The target was the lactose/cellobiose-specific IIA subunit of a bacterial phosphotransferase system (PTS).

Target sequence: MDIEMIVMKLVVCGGNARSSAIEALRSAKNGDFKHADERMEDAEKTIQEAHEVQTEMIQNELNGEKVEVGLLMVHAQDHLMNAMTVMDLCKEMIDILKKNNSR

Starting minibinder sequence: SPRARRSRNMLQLARRVARRNPRKVAIFLGVAEPGDELTDDEFERRVDAALDEAEQNPELLANF

Folding the sequences together gives this model.
């Protein structure tokens, strides 16, 4: 997979994971915790796909295949980090909403 | 905004990559499945439709 395709995969994975986490939170706000859990699980699976790509890139670099880091790759990593942060916050907010609903 | 400009630049990249690999980009965007039997032109049209929607919808644009 060429570098531009890798960048695109990472950006899309980050965007999709972020969108799924936000949808999960919106569902929890409406009391639909089953849908919230499903969307959060989707976000986790999407981030795992991105991690597998990053792991392969790291393994290739360790085996002597140099990967040039440009602004496109930095942008892709920014999306992944933002998605993970959003997911963490959404998980915490969903937990709060579940506790309030169980009272 | 600077974020929106970067996202629009990524849409340009996505369109460029789709010209080379429309099937893969369509699958990445979730507008096609790995087993779909479409022509390259059909994959490109699905990609372009998805990117056009993202360009017009700030919530979707933020994903890029």
């Amino acid at each position: 997979m060429d570098i531009e395709m890798i960048v695109m995969k990472l950006v899309v994975c980050g965007g999709n994971a972020r969108s799924s986490a936000i949808e999960a939170l919106r569902s929890a706000k409406n009391g639909d915790f089953k849908h919230a859990d499903e969307r959060m699980e989707d976000a986790e699976k999407t981030i795992q796909e991105a991690h597998e790509v990053q792991t392969e890139m790291i393994q290739n670099e360790l085996n002597g295949e140099k990967v040039e880091v440009g602004l496109l790759m930095v942008h892709a990593q920014d999306h992944l980090m933002n998605a993970m942060t959003v997911m963490d916050l959404c998980k915490e907010m969903i937990d709060i909403l579940k506790k309030n609903n169980s009272r | 905004s600077p974020r929106a400009r970067r996202s629009r630049n990524m849409l340009q990249l996505a369109r460029r990559v789709a010209r080379r690999n429309p099937r893969k980009v369509a699958i990445f965007l979730g507008v096609a499945e790995p087993g779909d039997e479409l022509t390259d032109d059909e994959f490109e049209r699905r990609v372009d439709a998805a990117l056009d929607e993202a360009e017009q919808n700030p919530e979707l644009l933020a994903n890029f």

All structures were computer models, and all effects on binding were predicted from them rather than measured.

## Variant 1: positions 6 and 62

Changing the binder's arginine 6 to lysine and alanine 62 to glutamate left computed binding about level. Lys6, like the arginine, only grazed target His75. Glu62, in helix 4, turned a marginal contact with target Arg18 into a salt bridge, but the pair brought no net gain, and the starting design remained the running best.

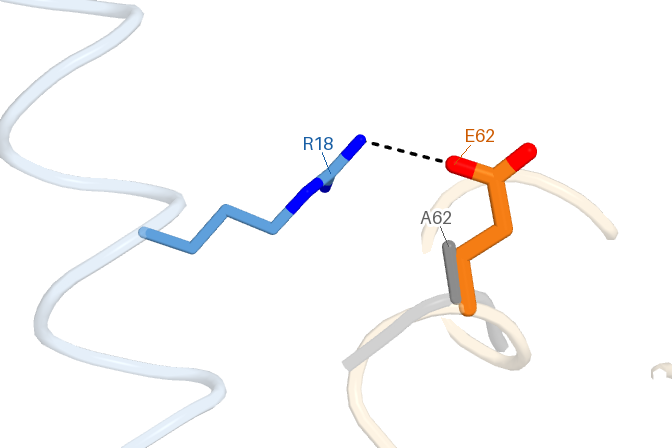
Alanine 62 to glutamate, with the old side chain in gray, the new one in orange and target Arg18 in blue. Each close-up shows one of several predicted models, with close polar atoms joined by dashes; the description keeps to bonds found in a majority of the models.

## Variant 2: position 10

Methionine 10 to isoleucine, in helix 1, was predicted to be tolerated but was not kept. Met10 had rested against target Val11 and His75. The isoleucine could not be placed reliably, so contacts did not explain the result.

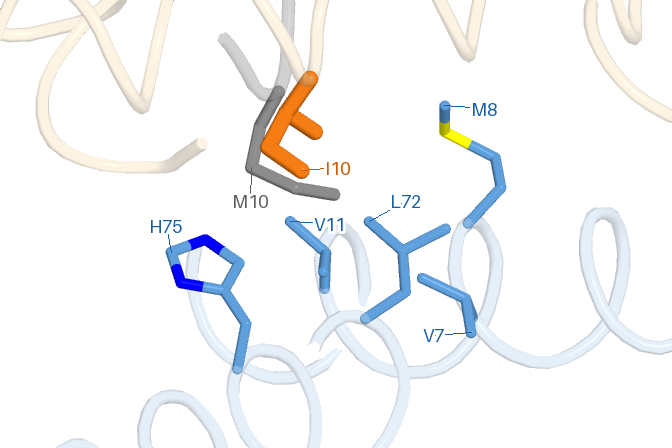
Methionine 10 to isoleucine, with target Val7, Met8, Val11, Leu72 and His75.

## Variant 3: position 14

With alanine 14 changed to leucine, the modelled interface deteriorated, and alanine stayed. Its methyl group, on helix 1, lay against target Met8. The leucine's position was uncertain, but a larger side chain may not have fitted there.

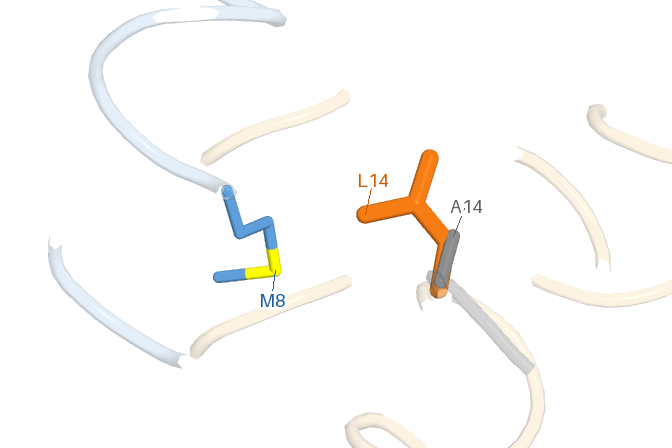
Alanine 14 to leucine, beside target Met8.

## Variant 4: position 10

Methionine 10 to phenylalanine scored about level with the running best and was set aside. The ring kept the contacts with target Val11 and His75 and added Val7 and Met8, while binder Arg6 gained a salt bridge to target Asp78. A broader contact surface did not by itself raise predicted affinity.

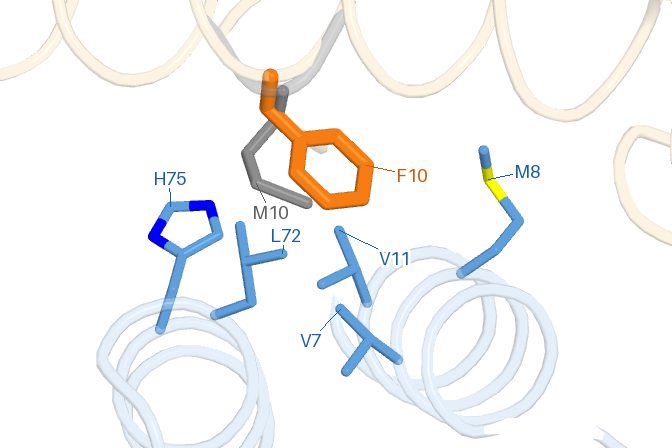
Methionine 10 to phenylalanine, with target Val7, Met8, Val11, Leu72 and His75.

## Variant 5: position 28

Changing phenylalanine 28 to alanine, in helix 2, made little difference to computed binding and was not adopted. The ring had covered target Met5 and Lys9. The alanine touched target Met8 instead, while binder Ala14 lost its own contact with that residue. The large aromatic group apparently offered little net benefit.

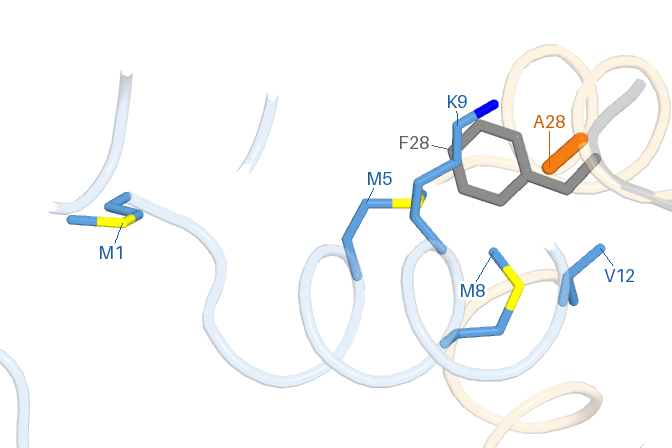
Phenylalanine 28 to alanine, with target Met1, Met5, Met8, Lys9 and Val12.

## Variant 6: positions 6 and 28

When arginine 6 was changed to threonine and phenylalanine 28 to leucine, the modelled interface improved greatly. Thr6 settled against target His75, which the arginine had only brushed. Leu28 kept the ring's contact with target Lys9 and exchanged Met5 for Met8 and Val12, and binder Phe64 also reached target Met8.

A branched aliphatic side chain may have fitted this hydrophobic stretch of helix better than a flat ring, although neither change was tested alone. Both entered the new running best.

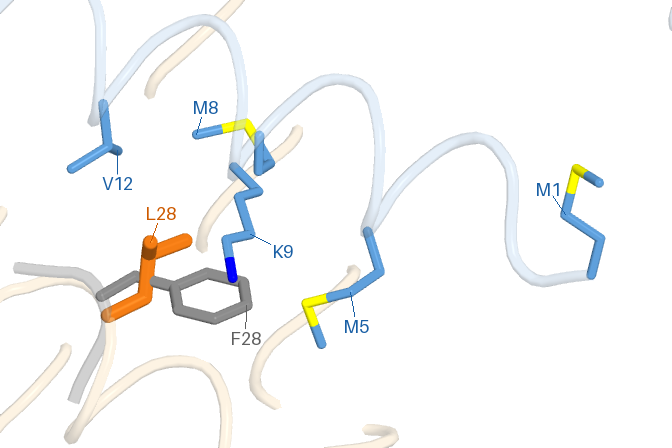
Phenylalanine 28 to leucine, with target Met1, Met5, Met8, Lys9 and Val12.

## Variant 7: position 20

Arginine 20 to tyrosine, in helix 1, was predicted to be damaging. Arg20 had formed salt bridges with target Asp2 and Glu4. Tyrosine hydrogen-bonded to both and leaned on Asp2, but neutral contacts were probably a poor substitute for a positive charge beside these acidic residues. Arginine was retained.

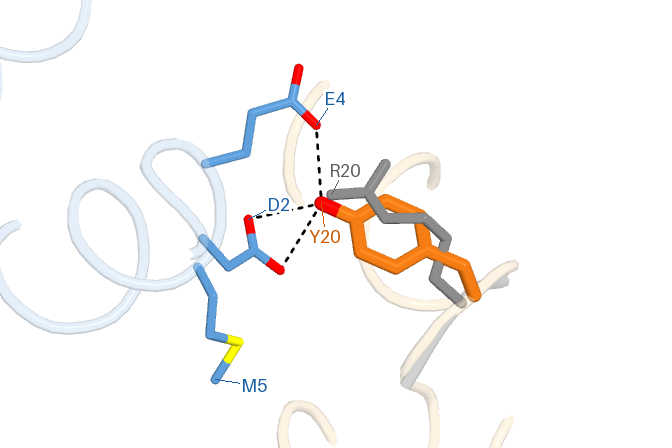
Arginine 20 to tyrosine, near target Asp2, Glu4 and Met5.

## Variant 8: positions 16 and 62

Changing arginine 16 to tyrosine and alanine 62 to serine sent computed binding sharply down, and both were dropped. Arg16, in helix 1, had made a salt bridge with target Glu4, whereas Ala62 had scarcely reached target His79. Neither replacement had a dependable modelled position. Loss of the charge pair was a plausible cause, though the serine could have contributed.

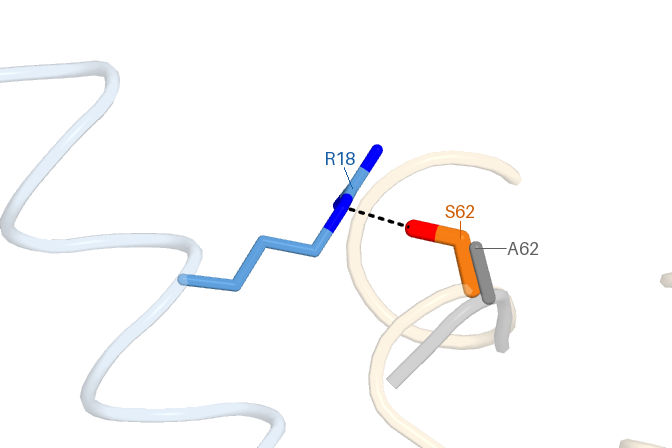
Alanine 62 to serine, with target Arg18.

## Variant 9: positions 3 and 21

Arginine 3 to tyrosine together with asparagine 21 to histidine, both in binder loops, was predicted to be advantageous. Arg3 had sat near the similarly charged target Arg18, while Tyr3 made no lasting contact with the target. His21 preserved the asparagine's packing against target Met5 and added a hydrogen bond to Asp2.

The gain could have come from relieved repulsion, the new bond or both. This variant became the running best.

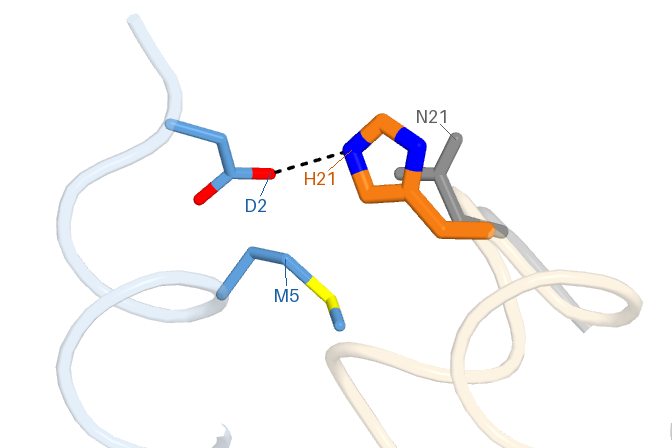
Asparagine 21 to histidine, beside target Asp2 and Met5.

## Variant 10: positions 10 and 64

The variant changing methionine 10 to glutamine and phenylalanine 64 to leucine scored far below the running best and was discarded. Met10, by then nestled against target Met8, Leu72 and His75, gave way to a polar residue that only hydrogen-bonded to His75.

The terminal Phe64 had touched target Val12 while its backbone hydrogen-bonded to His75 and His79. Leu64 lost those bonds and merely skimmed target Val11 and Val12. Binder Leu13 also lost contact with target Met8, and binder Asn63 with target Gly15. Either change could have driven this widespread loosening.

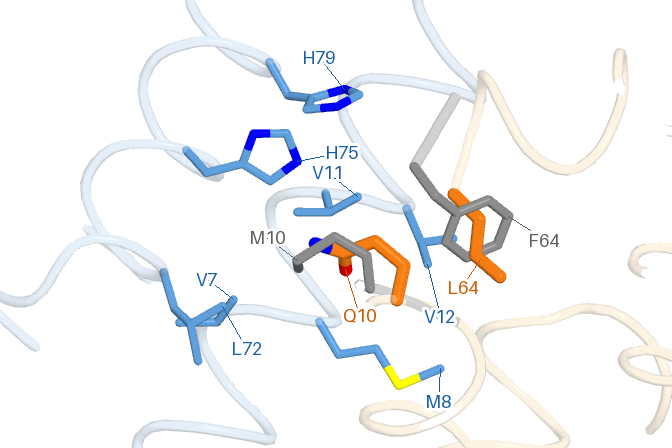
Methionine 10 to glutamine and phenylalanine 64 to leucine, with target Val7, Met8, Val11, Val12, Leu72, His75 and His79.

## Variant 11: position 13

Leucine 13 to methionine, in helix 1, was predicted to bind about equally well, so leucine stayed. Both side chains lay against target Glu4, Met8 and Leu72, and methionine also reached Val7. These similarly sized hydrophobic residues appeared to do much the same job.

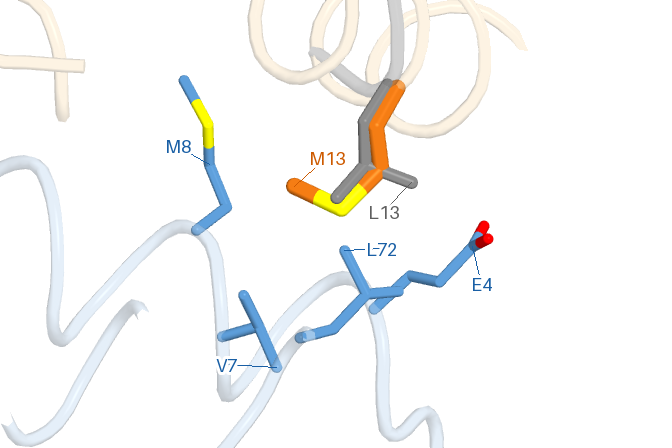
Leucine 13 to methionine, with target Glu4, Val7, Met8 and Leu72.

## Variant 12: position 14

After alanine 14 was changed to methionine, computed binding went down. Met14 still touched target Met8, but its neighbours' contacts shifted. Binder Leu13 lost target Met8 and Leu72, binder Met10 traded target His75 for Val7 and Val11, and binder Thr6 regained target His75. Together with the earlier leucine result, this suggested that bulk at position 14 disturbed the seating of helix 1. Alanine was kept.

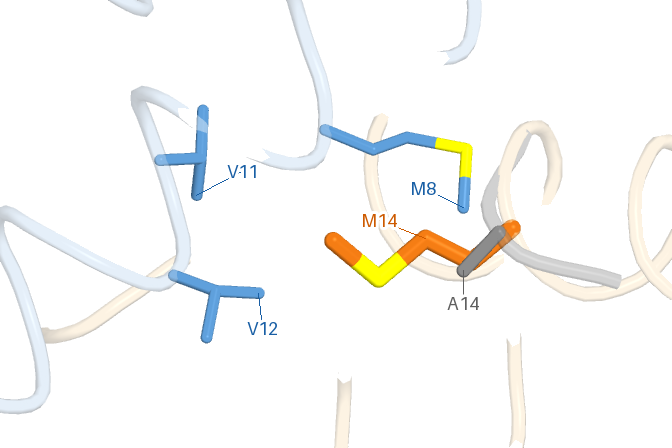
Alanine 14 to methionine, with target Met8, Val11 and Val12.

## Variant 13: positions 16 and 17

Changing arginine 16 to histidine and valine 17 to threonine made the modelled interface deteriorate severely, and neither was kept. The salt bridge from position 16 to target Glu4 became a hydrogen bond. Thr17 retained valine's contacts with target Glu4 and Met5, reached Met8 and hydrogen-bonded to Glu4. A mostly neutral histidine probably weakened the charge attraction, and a hydroxyl near the target's methionines may have added a cost.

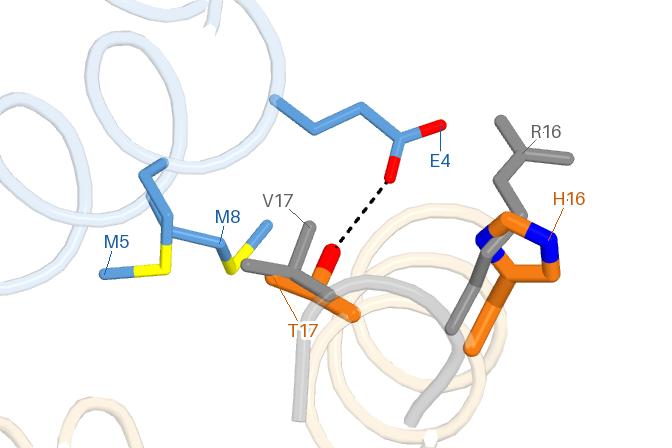
Arginine 16 to histidine and valine 17 to threonine, with target Glu4, Met5 and Met8.

## Variant 14: positions 10 and 24

With methionine 10 changed to tyrosine and lysine 24 to methionine, the design was predicted to bind far worse and was not carried forward. Tyr10 kept contact with target Leu72 and His75 and hydrogen-bonded to the backbone of Leu71, but lost Met8. In helix 2, Met24 lay against target Met5 as the lysine had. A polar group at position 10 or the loss of positive charge near the target's acidic N-terminal region might have been responsible, but the contacts did not settle it.

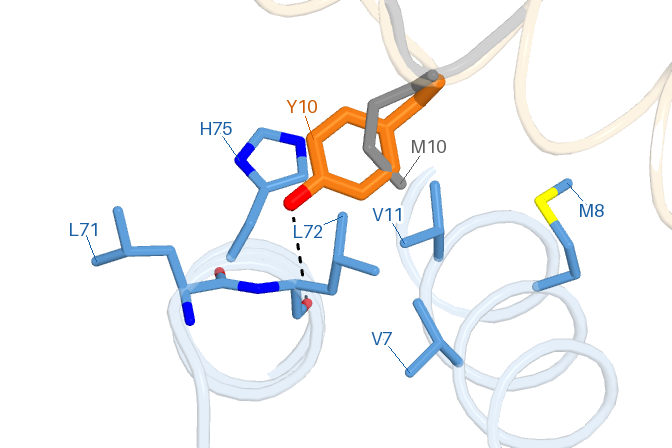
Methionine 10 to tyrosine, with target Val7, Met8, Val11, Leu71, Leu72 and His75.

## Variant 15: positions 14 and 16

Alanine 14 to leucine combined with arginine 16 to phenylalanine was predicted to be highly damaging, leaving the running best unchanged. Neither new side chain could be located with confidence. Crowding at target Met8 and loss of the salt bridge to target Glu4 were reasonable inferences from the earlier variants.

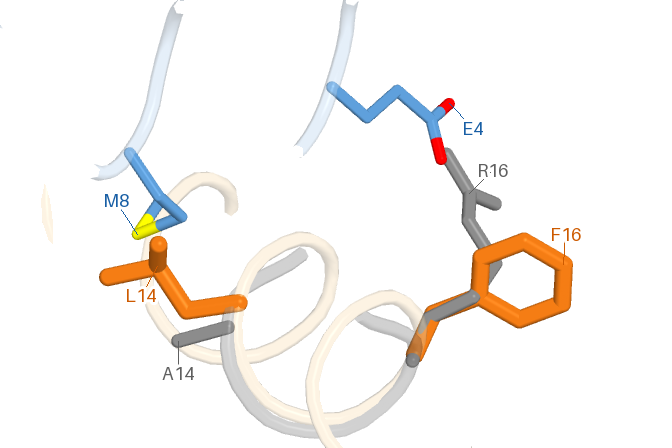
Alanine 14 to leucine and arginine 16 to phenylalanine, laid onto the earlier design's pose, with target Glu4 and Met8.

## Variant 16: position 25

Valine 25 to methionine, in helix 2, scored above the running best and was adopted. Valine had touched only target Met5, whereas methionine spanned Met5 and Met8, and binder Val17 also gained contact with target Met8. The longer, flexible side chain probably filled hydrophobic space beyond valine's reach.

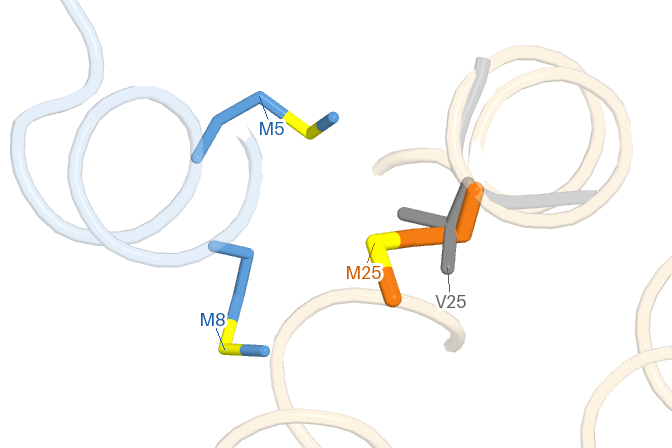
Valine 25 to methionine, beside target Met5 and Met8.

## The resulting design

Variant 16 was the best overall and was predicted to bind far better than the start, with a confidently modelled interface. It carried arginine 3 to tyrosine, arginine 6 to threonine, asparagine 21 to histidine, valine 25 to methionine and phenylalanine 28 to leucine.

Final sequence: SPYARTSRNMLQLARRVARRHPRKMAILLGVAEPGDELTDDEFERRVDAALDEAEQNPELLANF

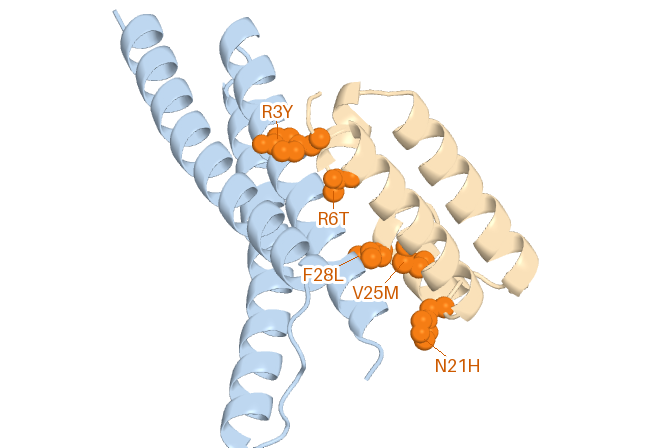
The final complex, with the target in pale blue, the binder in pale orange and side chains that differ from the start as orange spheres.

The predictions favored hydrophobic cover over target Met5, Met8, Val12 and Leu72, supplied by binder Met10, Leu13, Ala14, Val17, Met25, Leu28, Leu29 and Phe64. Size mattered locally: position 14 did best small, position 25 benefited from length, and positions 10 and 13 tolerated other nonpolar residues.

Around that patch, they favored positive Arg16 and Arg20 facing the acidic site formed by target Asp2 and Glu4, with binder His21 bonding to Asp2. Farther along, binder Glu59 paired with target Arg26, binder Asn63 bonded to target Gly15 and Ser19, and the backbone of binder Phe64 held target His75 and His79.

The clearest things to avoid were bulk at position 14 and loss of the charge at 20. On the less direct evidence of paired changes, the predictions also disfavored replacing Arg16 or Phe64, putting polar groups at position 10, and leaving a positive residue beside target Arg18.